Student: I have two sequences in front of me. One is the target, a bacterial RNA polymerase sigma-70 factor of the ECF subfamily, and the other is a nanobody meant to bind it.

Target: MSSGGVLEIGQEEAAADAPESRRQDAALLARLRRGEPDAFELLVRTHQDRLYDFCVRMVGDREEAHDLVQEIFVSVHQNVRRFREDSKLSTWLFRITRNHCINRLKYLKRRGRGRSEVFDEAAALLSEGGGTAPGPDAALESARERARVQWAISQLEPDARMLVALRDIEGLSYDEIIDITELPEGTVKSRLHRAREKLADLLGRLEP

Starting nanobody: EVQLVESGGGLVQAGGSLRLSCVASGIRVRYHLLAWYRQPPGNERDWVATIYAPIQMYADSVKGRFTVSRDNAKNTLYLQMNSLEPEDTATYYCWDLRNEIWGQGTLVTVSS

This is the structural model for those sequences.
Amino acid sequence: MSSGGVLEIGQEEAAADAPESRRQDAALLARLRRGEPDAFELLVRTHQDRLYDFCVRMVGDREEAHDLVQEIFVSVHQNVRRFREDSKLSTWLFRITRNHCINRLKYLKRRGRGRSEVFDEAAALLSEGGGTAPGPDAALESARERARVQWAISQLEPDARMLVALRDIEGLSYDEIIDITELPEGTVKSRLHRAREKLADLLGRLEP
Amino acid sequence: EVQLVESGGGLVQAGGSLRLSCVASGIRVRYHLLAWYRQPPGNERDWVATIYAPIQMYADSVKGRFTVSRDNAKNTLYLQMNSLEPEDTATYYCWDLRNEIWGQGTLVTVSS
């Protein structure tokens, strides 16, 4: 999905999508480096909900996700002077997010916390609907479908889960993911392929 | 429902101190970017201080005199105001960035 406005940069024709976003990022970064309070507020306002949702998908716990989002923005505040303008602000933000999520997952695993409220809720919903005909309520059917996907994602190793979240949920390009993860392109593609195959297997097991 | 309720305002002599409180419901102050603003009589609302996690930021006019803090257990944001000057006279509001919600305000009057 690297074909967005970046690939179609005719500044004269359709430039408003990608070049404008990069210019806005550069302006925001400069204000952040100067310590402007309203720049930090804008950063938080713009990104907090997206990062929260990402963190919930990664760690499966709303309290942990809240802590993570806060840690991420604190890390941005503390390190913005060291950010090199070679990449987009969003890519840098997800790099920080990835690092915090992965470290949190390792920490939680070492403490024996193998399950979480969100993953447990998904598992419970799946148990509730197992082996029966579809319910009459379309909303309940949609909830079971989302639970099925969330459960399958929770079964992936953290690195694979991260790649699926970045590519298939957040829609980042391969170039952006390579930048965020610092993995070779071939590694990203092969791990994503295997993660998707495992997801297909897992979702197949949940079929009645 | 999100609500912010300020208190602690009143009349104080120049050089004195006040502590304002902002009790929140419907959000947890631990996770929110919260700010204090003030509106002097007949003027626009001015930013005073912001707190987010361990990050605290202050307007130049209040640096060294005011301290923003929070108590997560009480779900309360504070503004400690020391060395008050008549120019600090204003209605003080707390603000939650995520919900874009203001409190009702608490009046601080600093007499010379």

How does the starting design sit on the target?

Tutor: Sigma factors of this family guide bacterial RNA polymerase to particular promoters. In the modelled complex, the nanobody lies mostly on helical residues of the target, from Pro37 to Asp49 and from Glu63 to His77. Structures and outcomes here are all computed, not measured: a calculation decides whether each change strengthens, weakens or maintains binding. Residues are numbered sequentially along each chain, not by an antibody scheme.

In CDR1, binder Arg28 and Arg30 form salt bridges with target Glu63 and Asp67. Binder Tyr31 hydrogen-bonds to the same two acids, and Leu33 rests against target Phe40, Glu41 and Val44. In CDR2, binder Tyr52, Ala53, Pro54, Ile55 and Met57 cover a largely nonpolar area that includes target Pro37, Phe40, Phe73 and Val74, while Thr50 hydrogen-bonds to Glu41. In CDR3, binder Leu97 touches target Glu41, Val44 and Arg45, and Arg98 lies along Gln48. Framework Trp47 adds a contact with Pro37.

Student: The starting design is our first reference, then. Trial 1 is Met57 to Phe, in CDR2. What happens?

Tutor: Predicted affinity falls sharply, so the reference stays as it is. Met57 lies against target Pro37 and Phe40. With Phe57, the model doesn't settle on a trustworthy placement, so there are no new contacts to compare. Phe is also large and nonpolar, and the contacts alone don't explain the size of the drop.

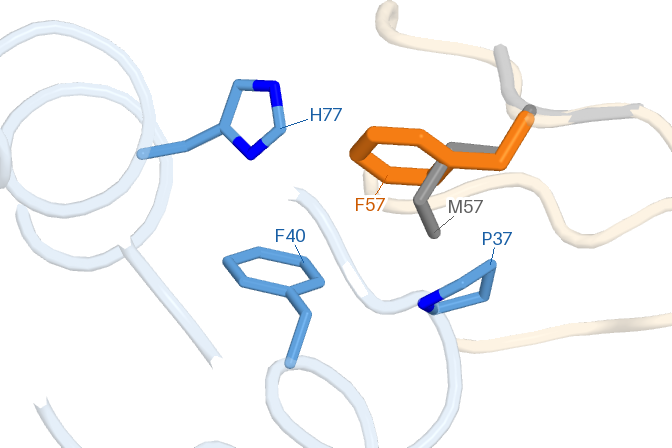
Met57 to Phe beside target Pro37, Phe40 and His77, laid onto the earlier design's pose, with the old side chain gray, the new one orange and the target's residues blue. Here and below, any dashes link polar atoms that lie close in one sampled model; the text goes by what most predictions agree on, which may be fewer bonds.

Student: Trial 2 moves to CDR1, with Arg30 to Val. How does that fare?

Tutor: It is predicted to bind more weakly, and Arg30 is kept. Arg30 has two links to the target: a salt bridge from its side chain to Asp67 and a hydrogen bond from its backbone to Gln70. Val30 keeps only the backbone bond. The likely reason is the lost charge, since a nonpolar side chain cannot pair with an acid.

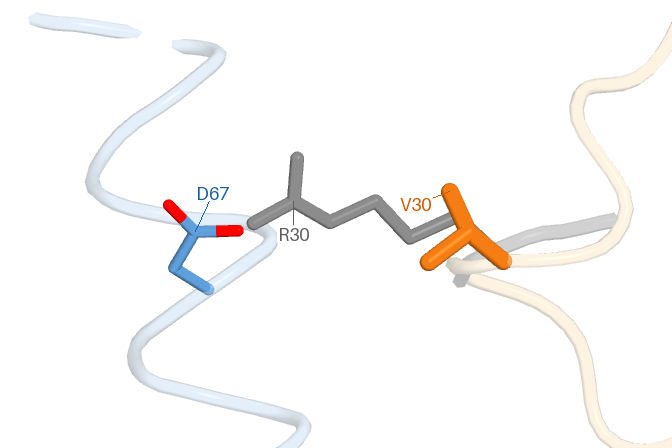
Arg30 to Val, shown with target Asp67.

Student: Trial 3 is Leu33 to Ile, also in CDR1. Those two side chains are close relatives. Does the swap matter?

Tutor: Yes, it is expected to be a much weaker binder, and the reference doesn't change. Leu33 touches target Phe40, Glu41 and Val44, whereas the Ile33 version gives no placement the model trusts. Both side chains are nonpolar and similar in size, so the difference may lie in their shape, though without a dependable pose that remains a guess.

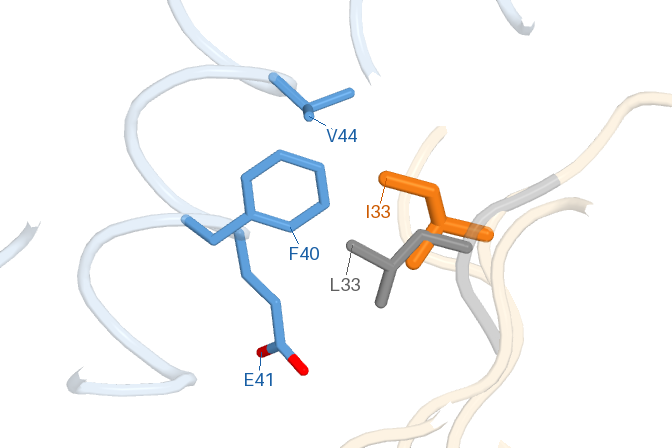
Leu33 to Ile, shown with target Phe40, Glu41 and Val44.

Student: In trial 4, Gln56 in CDR2 becomes Glu. What is the result?

Tutor: This one underperforms in silico, and Gln56 stays. Neither Gln56 nor Glu56 holds a steady contact with the target. The differences are nearby: Arg30 loses its backbone hydrogen bond to target Gln70, while Ala53 gains one to the same residue and gives up its looser contact there. That is close to an even trade, so the contacts don't really account for the loss.

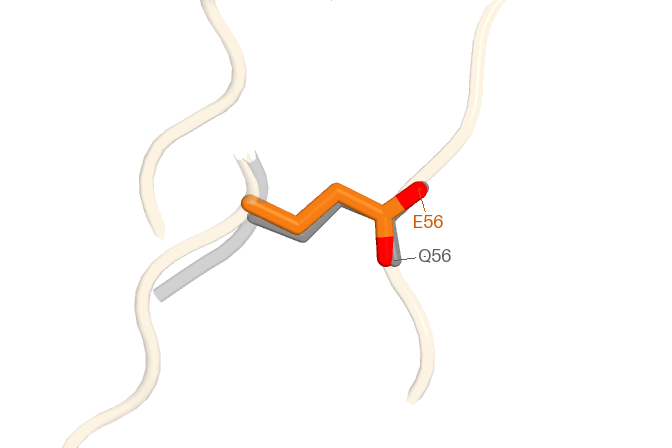
Gln56 to Glu, with no target residue close enough to be drawn.

Student: Trial 5 puts a big aromatic into CDR3, with Leu97 to Trp. Better or worse?

Tutor: Worse: the substitution is predicted to weaken binding, and it is not carried forward. Leu97 touches target Glu41, Val44 and Arg45. Trp97 stays on Glu41 and adds a hydrogen bond to it, but leaves the other two. Elsewhere, binder Leu33 loses Phe40 and Tyr52 gains Val44. Trp is much bulkier than Leu, and may simply be too large to keep Leu's set of contacts.

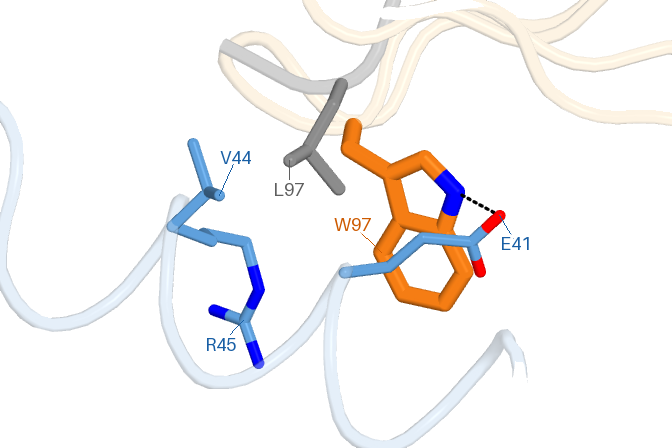
Leu97 to Trp, shown with target Glu41, Val44 and Arg45.

Student: Trial 6 is next door in CDR3: Arg98 to Lys, one positive charge for another. Does anything change?

Tutor: Predicted affinity rises, and the Lys98 design becomes the new reference. Arg98 lies along target Gln48 without pairing with an acid. Lys98 instead forms a salt bridge with target Asp49. The gain plausibly comes from that pairing of opposite charges, which the model doesn't show for Arg98.

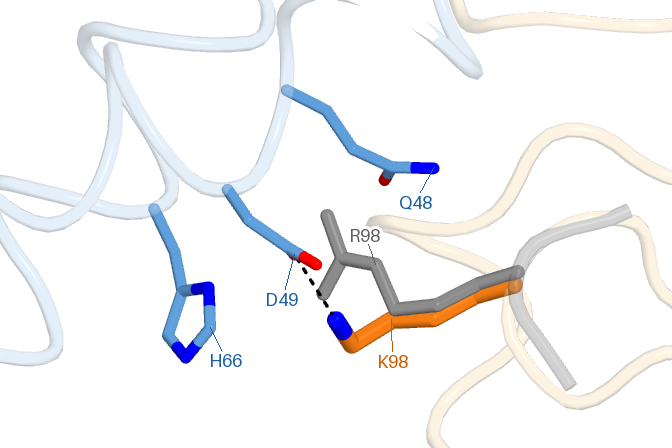
Arg98 to Lys, shown with target Gln48, Asp49 and His66.

Student: With Lys98 in place, trial 7 changes Ala53 to His in CDR2. How does it compare?

Tutor: It is expected to be a weaker binder than the reference, so Ala53 remains. Ala53 is a small residue resting against target Gln70. His53 makes a backbone hydrogen bond to Gln70, but Arg30 loses its own backbone bond to that residue. Binder Trp95 also picks up a contact with target Arg45. His is larger and more polar than Ala, which may disturb this spot, but the contacts offer only a partial explanation.

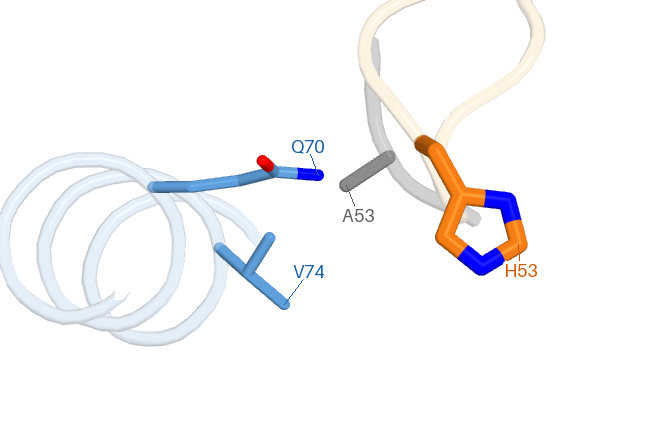
Ala53 to His, shown with target Gln70 and Val74.

Student: Trial 8 returns to position 98, with Lys98 to Asn. What does the prediction say?

Tutor: Binding is predicted to be far weaker, and Lys98 stays. The salt bridge with target Asp49 disappears, and Asn98 hydrogen-bonds to Gln48 instead. Framework Tyr37 gains a hydrogen bond to target Glu41, which evidently doesn't make up for the loss. Asn carries no charge, so it cannot replace the ionic pairing with Asp49.

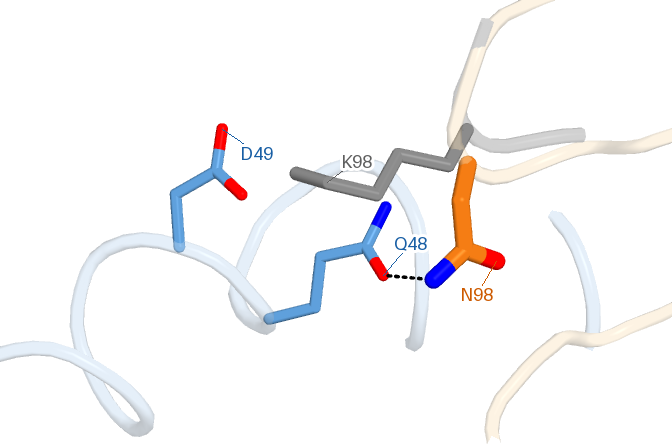
Lys98 to Asn, shown with target Gln48 and Asp49.

Student: Trial 9 is Glu100 to Val, near the end of CDR3. Is Glu100 doing anything there?

Tutor: It seems to be, because the Val version underperforms the reference in silico and is set aside. In the reference, Glu100 forms a salt bridge with target Arg45. Val100 has no steady contact with the target. A nonpolar side chain offers Arg45 neither a charge nor a polar partner, which probably contributes to the loss.

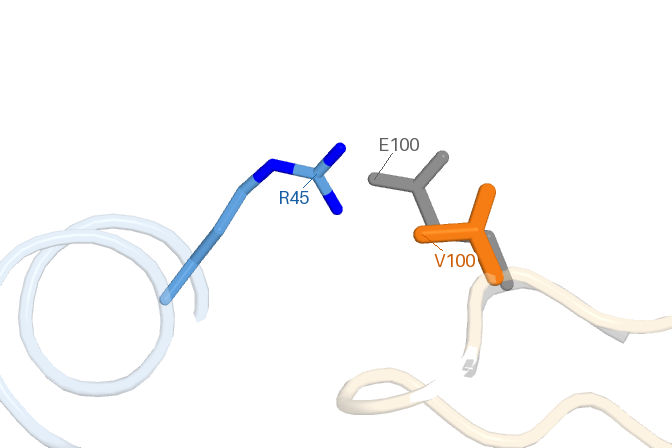
Glu100 to Val, shown with target Arg45.

Student: For trial 10, Pro54 in CDR2 becomes Tyr. What comes of it?

Tutor: Predicted affinity falls, so Pro54 is retained. That is surprising from the contacts alone: Tyr54 still touches target Val74, as Pro54 does, and adds a hydrogen bond to Gln78. Nothing is visibly lost, so the listed contacts don't explain the result. It is a useful reminder that an extra hydrogen bond doesn't guarantee a better prediction.

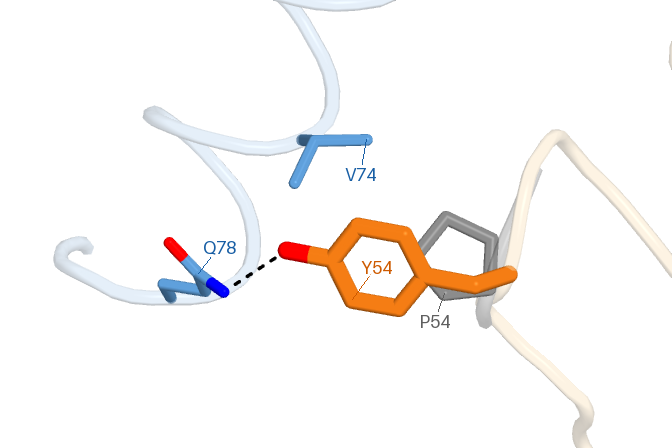
Pro54 to Tyr, shown with target Val74 and Gln78.

Student: Trial 11 goes back to position 56, now with Gln56 to Leu. Does a nonpolar side chain do any better than Glu did?

Tutor: No, it too is predicted to bind more weakly than the reference, and Gln56 stays. Leu56, like Gln56, has no steady contact with the target. Around it, Arg30 loses its backbone hydrogen bond to target Gln70, and Tyr31 loses its hydrogen bond to Asp67. Ala53 trades its looser contact with Gln70 for a backbone hydrogen bond. The lost CDR1 bonds may play a part, but how position 56 affects them is unclear.

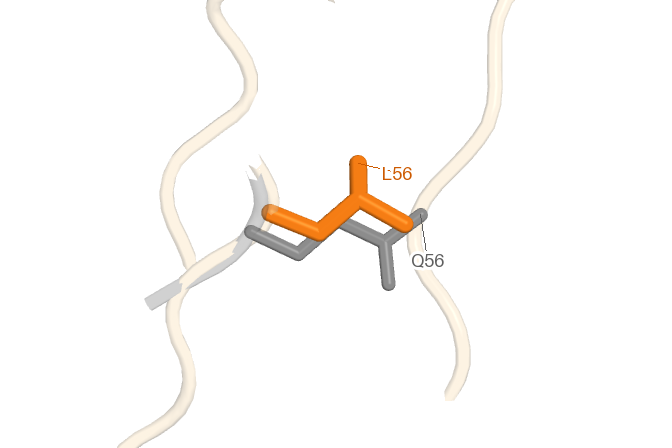
Gln56 to Leu, with no target residue close enough to be drawn.

Student: Trial 12 tests Leu33 again, this time to Thr. How does a smaller, more polar side chain do?

Tutor: It is predicted to bind much more weakly, and Leu33 is kept. As with Ile33, the model finds no placement it trusts, so the contacts with target Phe40, Glu41 and Val44 can't be counted on. Thr is smaller and more polar than Leu, which probably suits the nonpolar Phe40 and Val44 poorly.

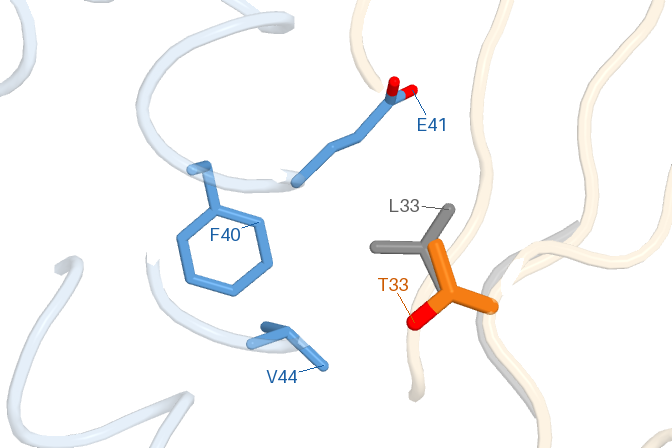
Leu33 to Thr, shown with target Phe40, Glu41 and Val44.

Student: Trial 13 repeats Met57 to Phe, but now Lys98 is present. Is the answer the same as before?

Tutor: This time the substitution outperforms the reference in silico, and Phe57 is carried forward alongside Lys98. Met57 touches target Pro37 and Phe40; Phe57 keeps both and adds His77. A broad aromatic side chain plausibly suits this mostly nonpolar and aromatic patch. Why the same change fails on the starting design isn't clear from the contacts. The backgrounds differ only at position 98, so Lys98 may matter, or the earlier pose may just have been poorly resolved.

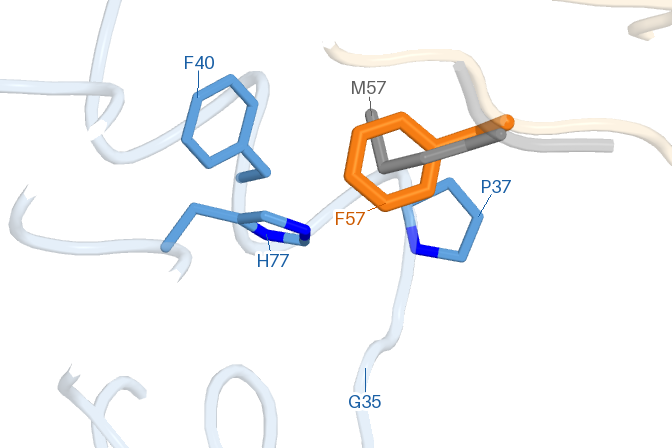
Met57 to Phe in the Lys98 design, shown with target Gly35, Pro37, Phe40 and His77.

Student: Trial 14 is Arg30 to Thr. Val has already been tried there, so what does Thr do?

Tutor: Binding is predicted to weaken greatly, and Arg30 stays. Thr30 has no steady contact with the target: the salt bridge with Asp67 and the backbone hydrogen bond to Gln70 are both gone, and the whole binder shifts in the model. Like Val, Thr has no charge to offer Asp67. Because the pose moves, though, the drop can't be pinned on that one bond.

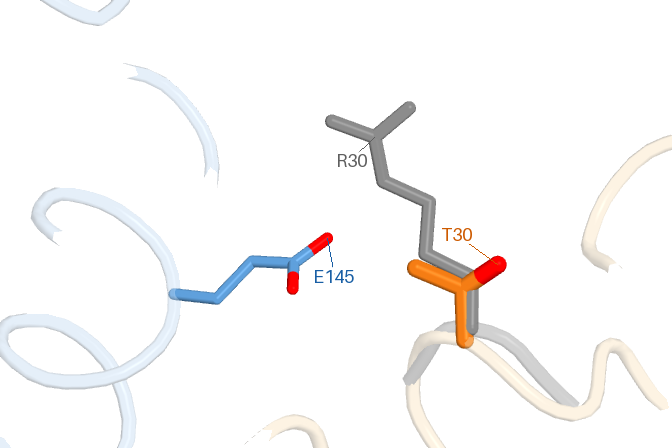
Arg30 to Thr, with the old binder laid onto the new pose and target Glu145 drawn.

Student: And trial 15, Glu100 to Gln?

Tutor: Predicted affinity is essentially unchanged, so the reference keeps Glu100. The salt bridge with target Arg45 is gone, and Gln100 makes only marginal contact with that residue. The charge itself therefore seems to count for little here. Since Val100 does worse, a polar side chain may be what matters.

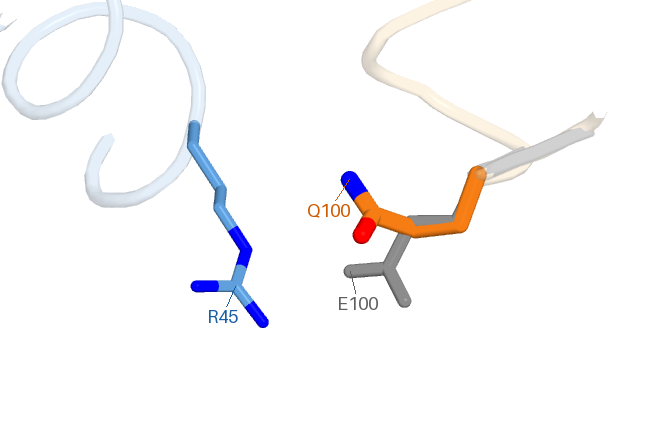
Glu100 to Gln, shown with target Arg45.

Student: So which design finishes as the best?

Tutor: The one from trial 13, which carries Arg98 to Lys and Met57 to Phe. It is predicted to bind much more tightly than the starting design, with a confidently modelled interface.

Final nanobody: EVQLVESGGGLVQAGGSLRLSCVASGIRVRYHLLAWYRQPPGNERDWVATIYAPIQFYADSVKGRFTVSRDNAKNTLYLQMNSLEPEDTATYYCWDLKNEIWGQGTLVTVSS

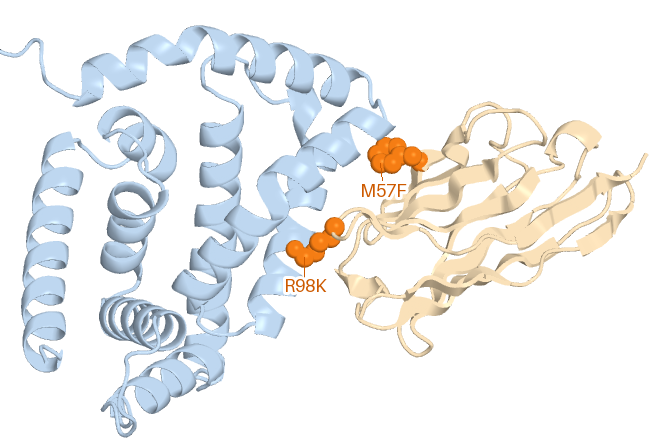
The whole final complex, with the target pale blue, the binder pale orange and the side chains that differ from the start shown as orange spheres.

Student: What does this target want from a binder, then?

Tutor: The predictions favor positive charge facing the target's acids. Arg30 suits Asp67, and both neutral replacements are predicted to be weaker. At position 98, Lys reaches Asp49 and does better than Arg or Asn, so the kind of positive side chain matters as well as its charge.

They also favor well-fitted nonpolar side chains around target Phe40 and Val44. Leu33 tolerates neither Ile nor Thr, and Leu97 is preferred to Trp. At position 57, Phe is favored over Met beside Pro37, Phe40 and His77, but only with Lys98 present.

Near target Gln70 and Val74, Ala53 and Pro54 are best left alone, as the larger His and Tyr are predicted to weaken binding. Gln56 is also worth keeping, despite having no steady contact of its own. Position 100, opposite Arg45, accepts Glu or Gln but not Val.

What to avoid, then, is removing charge at 30 or 98, reshaping Leu33, or adding bulk just to gain one more contact. Whether the final design really binds is still unknown.